A two-helix binder for a terminase small subunit

The site on this terminase small subunit from Nitrosomonadales posed a problem of mixed chemistry. Its helices presented a long surface of leucine, valine and alanine, interrupted by arginine and glutamate. A binder had to cover the nonpolar stretches closely while accommodating the charges among them. The starting design was a 67-residue minibinder that laid two helices along this surface.

Target sequence: MNTETRSKFATRIGKDKSYVTRLDQAGRLVLVGEGRSALVDVEASLKRIEETTGGRDDVAARHAAAKGQQSPKPDETRVSAQTRKEMAQADVAEMERDVMRGKLIDREQVEAALADVVAFARQGVENLPHRVAAQLVGKDFEQVVAILREAISDSMAETHKEASKRLAELVKVEA

Starting binder sequence: MEKVFELLEEFLRRYSKLLDEILEYARKYGGTIEEYLEMLDKLYDLFDEFIEKVKEELERERERARQ

The structures and the effects on binding described here were a model's estimates, and none was measured. Each variant was built on the baseline, the best design up to that point, and compared with it. All edits were made in the binder.

The first variant was A26E/K55F. In helix 1, A26 grazed target R107, V110, E111 and L114. In helix 2, K55 rested on target V145, close to the like charge of target R149. The pair appeared strongly detrimental to predicted binding and was dropped. The model could not place the variant reliably. A glutamate may have been too large and too negative for a spot beside target E111, or the loss of the lysine may have mattered, but the two effects could not be separated.

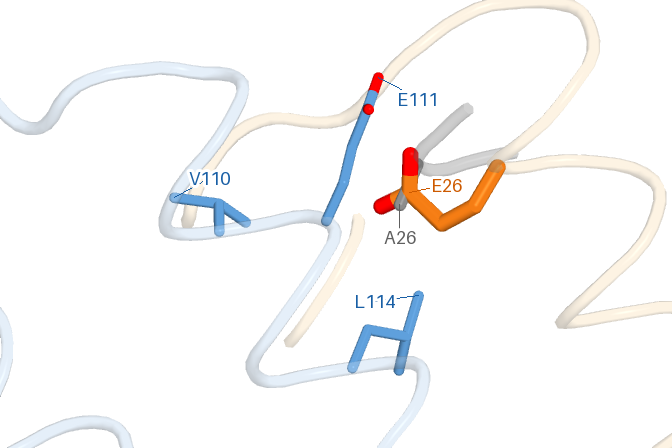
A26E beside target V110, E111 and L114, with the old side chain in gray, the new one in orange and target residues in blue. These views use one predicted model apiece and draw its polar contacts as dashes; the text follows the consensus of the predictions, so the two can differ.

L12S/D48N altered one nonpolar and one charged contact. L12, in helix 1, lay against target V125 and P129, while D48, in helix 2, formed a salt bridge with target R78. With both edits in place, predicted binding fell, and the baseline stood. No dependable arrangement of the complex emerged. Serine offers little surface to a hydrophobic patch and asparagine has no charge to pair with arginine, so either edit could have contributed.

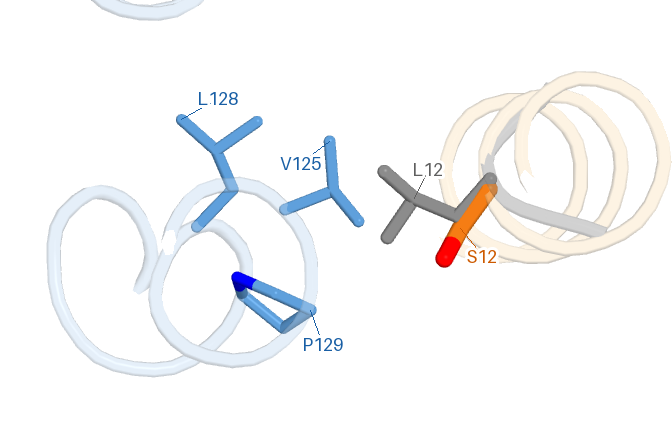
L12S with target V125, L128 and P129, the variant laid onto the earlier design's pose.

L40F enlarged a helix 2 residue that only brushed target H160 and A163. The variant's predicted engagement with the target remained about steady, and it was not adopted. The phenylalanine reached target L114, V117, T159 and A163. This largely nonpolar space evidently had room for a ring, although the wider contact brought no clear gain by itself.

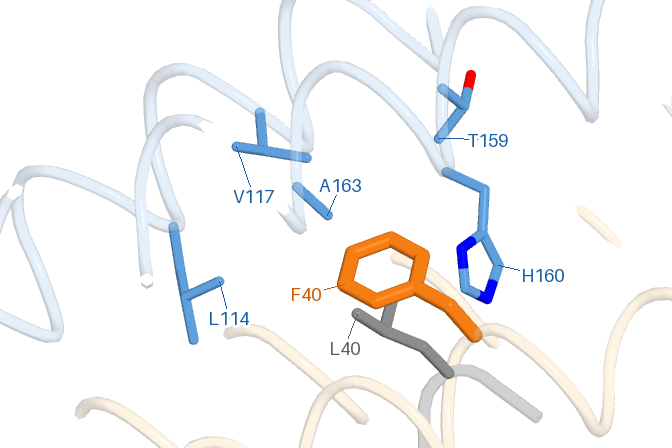
L40F among target L114, V117, T159, H160 and A163.

R27A shortened an arginine near the end of helix 1 that lay along target E111, formed a salt bridge with it and made a backbone hydrogen bond with target R107. When the edit was modeled, the complex was destabilized, so the arginine stayed. The binder's position became uncertain. Alanine could supply neither the reach nor the positive charge that presumably suited the target's glutamate.

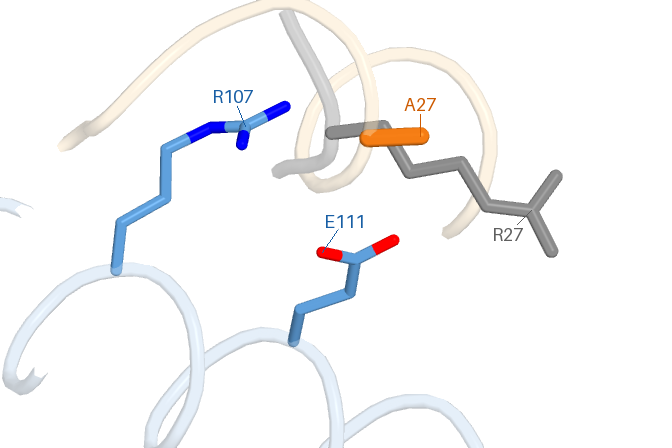
R27A near target R107 and E111.

At the opposite end of helix 1, F5N replaced a ring that sat on target A133 and L136. The model suggested that the edit hindered recognition of the target, and it was discarded. The prediction did not settle on a binding mode. A small polar amide was probably a poor cover for two hydrocarbon side chains that offered it no hydrogen bonds.

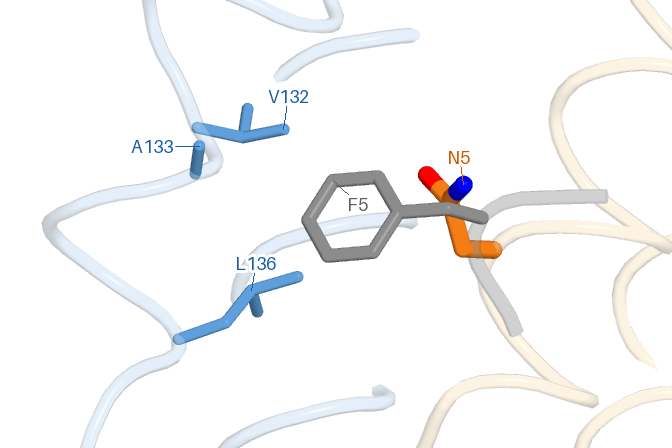
F5N beside target V132, A133 and L136.

F11L/F50P changed two rings that met the same part of the target. F11, in helix 1, touched target I152, and F50, in helix 2, touched target L148 and I152. The variant was predicted to bind far less strongly than the baseline and was set aside. It yielded no trustworthy complex. Proline lacks the backbone NH needed in the middle of a helix and may have distorted helix 2, though the smaller side chain at position 11 could also have played a part.

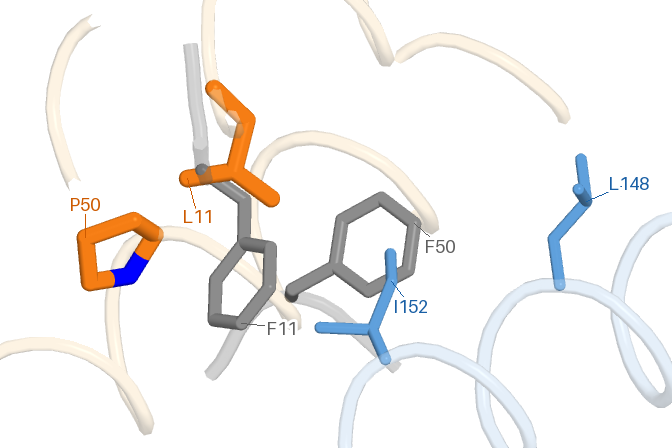
F11L and F50P with target L148 and I152.

R27K/Y29I exchanged the arginine paired with target E111 for lysine, along with a tyrosine that made only glancing contact with target R107. The combination appeared detrimental to binding in the model and was not kept. Its placement on the target was unresolved. Lysine preserved the charge and the tyrosine had touched little, so the contacts offered no clear explanation.

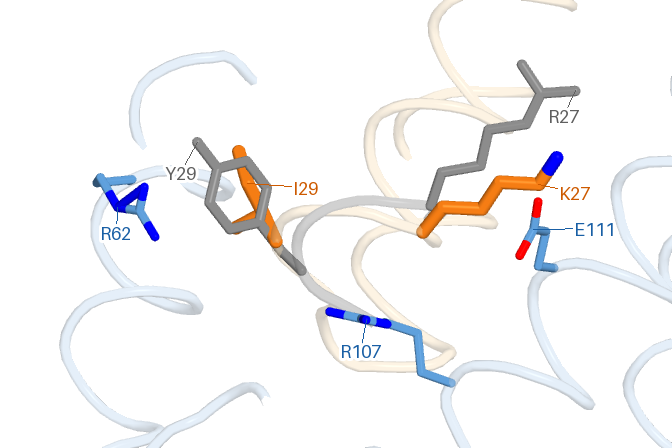
R27K and Y29I with target R62, R107 and E111, the variant laid onto the earlier design's pose.

D45S edited a helix 2 aspartate that had no persistent contact with the target. With serine in place, predicted binding fell sharply, and the aspartate was retained. The model gave no reliable docking, and the interface contacts did not account for the loss. An indirect effect on the helix or on the binder's overall charge was possible.

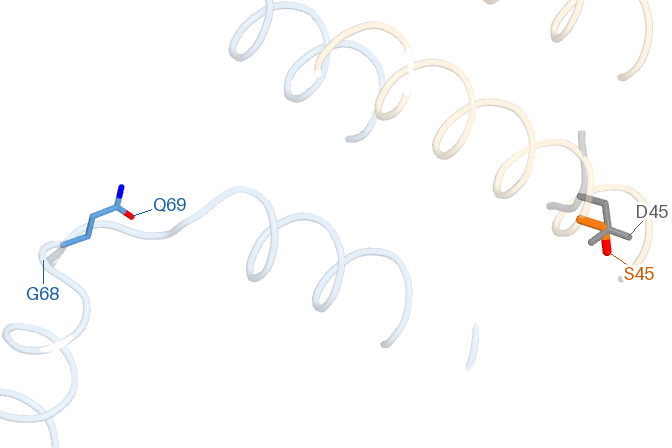
D45S with target G68 and Q69.

L12I/L40F combined an isomer of the leucine on target V125 and P129 with a ring in place of the leucine that skimmed target H160 and A163. Predicted engagement with the target intensified, and this variant became the baseline. I12 kept both contacts and added target E126, while F40 again met target L114, V117, T159 and A163. Binder L19 gained contact with target R122, and binder S16 lost its hydrogen bond to that arginine. Since L40F alone had been neutral, the gain probably involved the branched shape of isoleucine, either by itself or together with the ring.

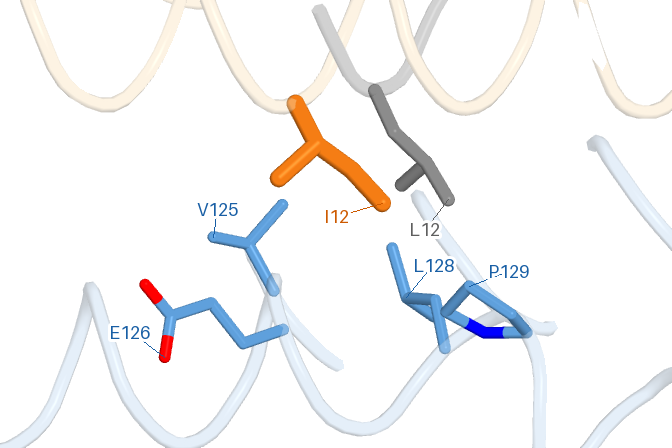
L12I with target V125, E126, L128 and P129.

L8W/D45W introduced two tryptophans, one for a helix 1 leucine resting on target P129 and one for the aspartate with no lasting target contact. When the pair was modeled, the complex was severely destabilized, and the baseline was unchanged. No convincing bound structure was found. An indole may have crowded position 8, but replacing D45 had already been costly by itself, so the result could not be assigned to either tryptophan.

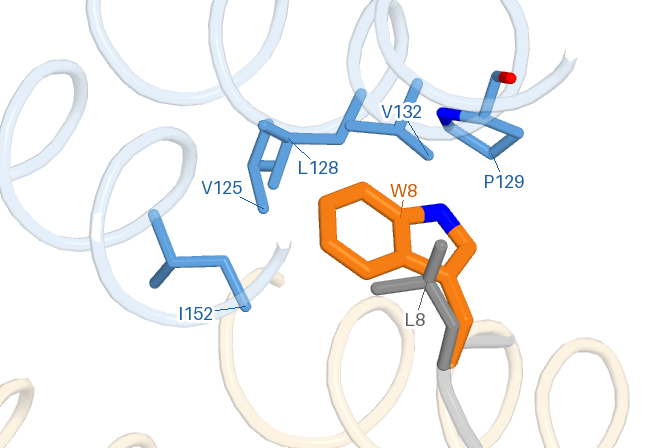
L8W among target V125, L128, P129, V132 and I152, the variant laid onto the earlier design's pose.

Y15H/R27K lay wholly in helix 1, where Y15 contacted target V125 and M156, and R27 held its salt bridge with target E111. The model suggested that the pair left recognition essentially unaffected, and it was not carried forward. H15 touched target A121 and V125 but no longer M156. K27 lay against target E111 without the salt bridge and made a backbone hydrogen bond with target R107. Binder S16 regained its bond to target R122, and binder I33 reached target V171. These gains may have offset the losses, and in this setting position 27 did not strictly require arginine.

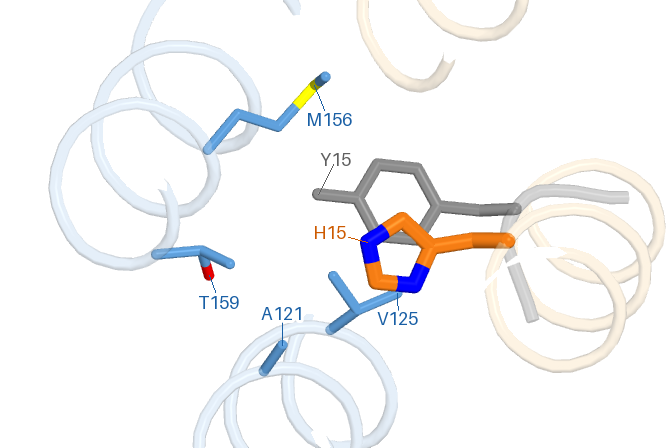
Y15H with target A121, V125, M156 and T159.

F5V/Y36W shrank the ring on target A133 and L136 and enlarged a helix 2 tyrosine that leaned on target V110 and L114. The variant was expected to bind much more weakly than the baseline and was abandoned. The model could not fix its orientation. Valine may have been too short, consistent with the earlier loss from asparagine at position 5, and tryptophan may have been too broad for position 36. Neither edit was tested alone.

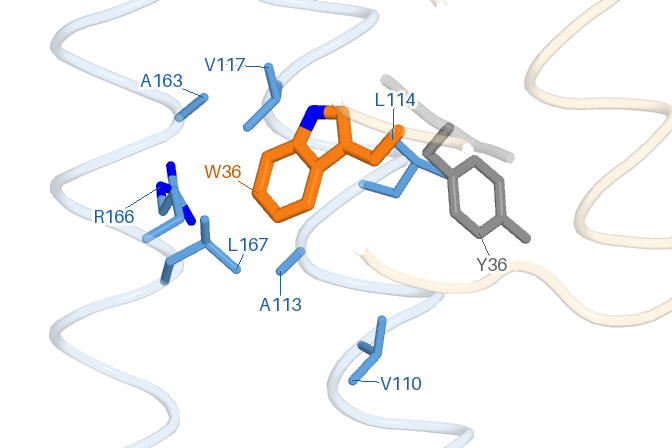
Y36W among target V110, A113, L114, V117, A163, R166 and L167.

I33P/L43M changed an isoleucine at the start of helix 2, which contacted target I105 and L167, and a leucine that just reached target M156. The pair appeared beneficial to predicted binding and entered the baseline. P33 kept the contact with target L167, M43 lightly touched target M156, T159 and H160, and binder I12 lost target E126. These contacts did little to explain the gain, and neither edit could be credited alone. Proline is, however, well suited to the first turn of a helix, where its missing NH costs little, and it may have steadied this end.

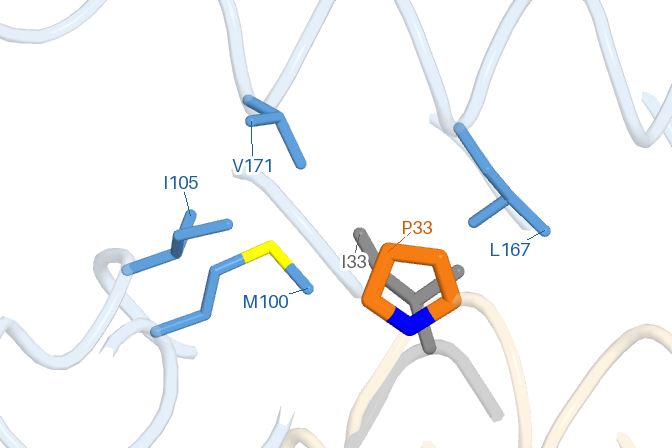
I33P with target M100, I105, L167 and V171.

D41L replaced a helix 2 aspartate that was hydrogen-bonded to target H160. With leucine in place, predicted binding rose, and the edit was carried forward. L41 settled against target A88, Q89 and V92, while binder M1 and A26 lost contact with target L136 and L114, respectively. Covering this mostly nonpolar patch, and no longer having to strip water from a carboxylate, was probably worth more than the hydrogen bond.

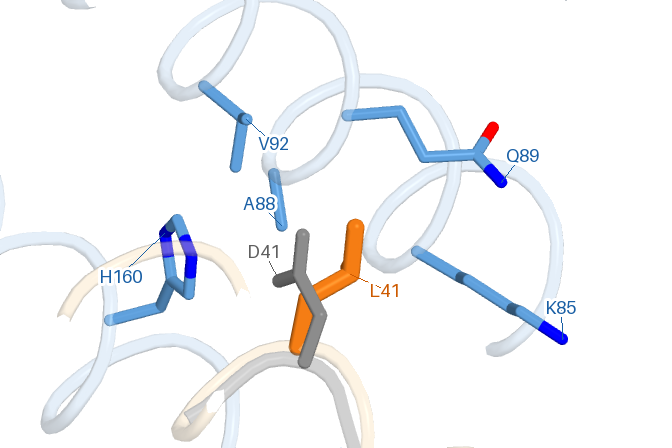
D41L with target K85, A88, Q89, V92 and H160, the old binder laid onto the new pose.

S16D put a negative charge on a helix 1 serine that, in the current baseline, was hydrogen-bonded to target R122. Engagement with the target faded in the prediction, and the serine stayed. D16 did form a salt bridge with that arginine. Binder Y15 lost target M156, while binder M43 moved onto target M156 and H160. Because binder D20 was already a partner for target R122, a second carboxylate may have added more repulsion and desolvation cost than attraction.

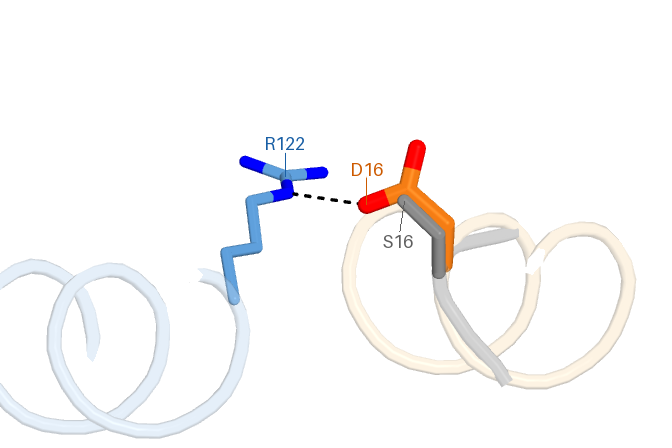
S16D beside target R122.

I12K placed a positive charge where isoleucine lay on target V125 and P129. When it was modeled, the complex was greatly destabilized, and the edit was rejected. K12 retained both contacts, reached target E126 and formed a salt bridge with it. That ion pair apparently could not compensate for putting a flexible, charged side chain on a hydrophobic patch, a reading consistent with the earlier serine variant.

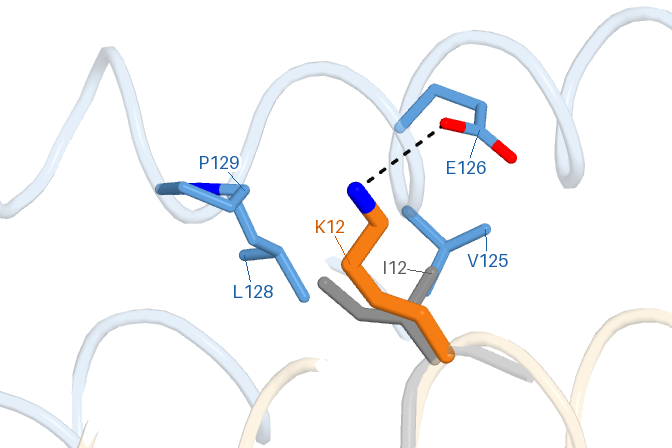
I12K with target V125, E126, L128 and P129.

The best design overall was therefore L12I/I33P/L40F/D41L/L43M. It was predicted to bind far better than the starting design, and its interface was modeled with confidence.

Final binder sequence: MEKVFELLEEFIRRYSKLLDEILEYARKYGGTPEEYLEMFLKMYDLFDEFIEKVKEELERERERARQ

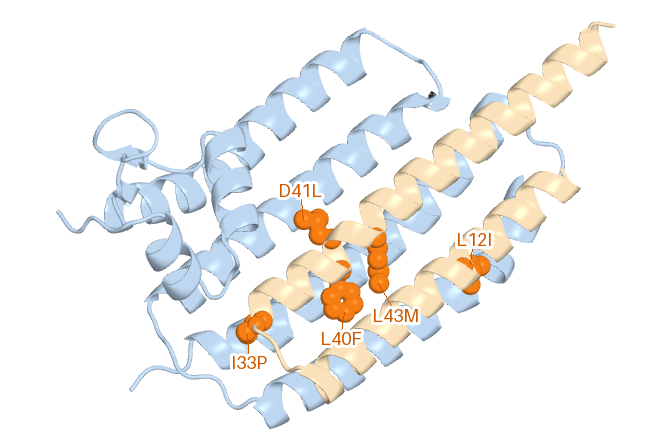
The final complex, with the target in pale blue, the binder in pale orange and the side chains that differ from the start as orange spheres.

The predictions favored a binder with long, fitted nonpolar faces on both helices. On helix 1, this meant a large hydrophobic residue at position 5 for target A133 and L136, and an aliphatic one at position 12 for target V125 and P129. On helix 2, it meant leucine at position 41 for target A88, Q89 and V92, with room for a ring at position 40 against target L114 and V117. P33 and M43 were favored as a pair. Binder L8, F11, Y15, L19, L23, Y36, L37, Y44, F47, F50, V54 and L58 extended the packing, although none was tested individually.

Among the polar positions, the predictions favored a neutral serine at 16 alongside D20 for target R122, a long basic side chain at 27 near target E111, and aspartate at 45 for reasons the contacts did not reveal. They disfavored small polar residues on the hydrophobic patches and, less certainly because these edits came in pairs, a mid-helix proline or added tryptophans. They also argued against adding charges at positions 12 and 16, where each new salt bridge came with weaker predicted binding.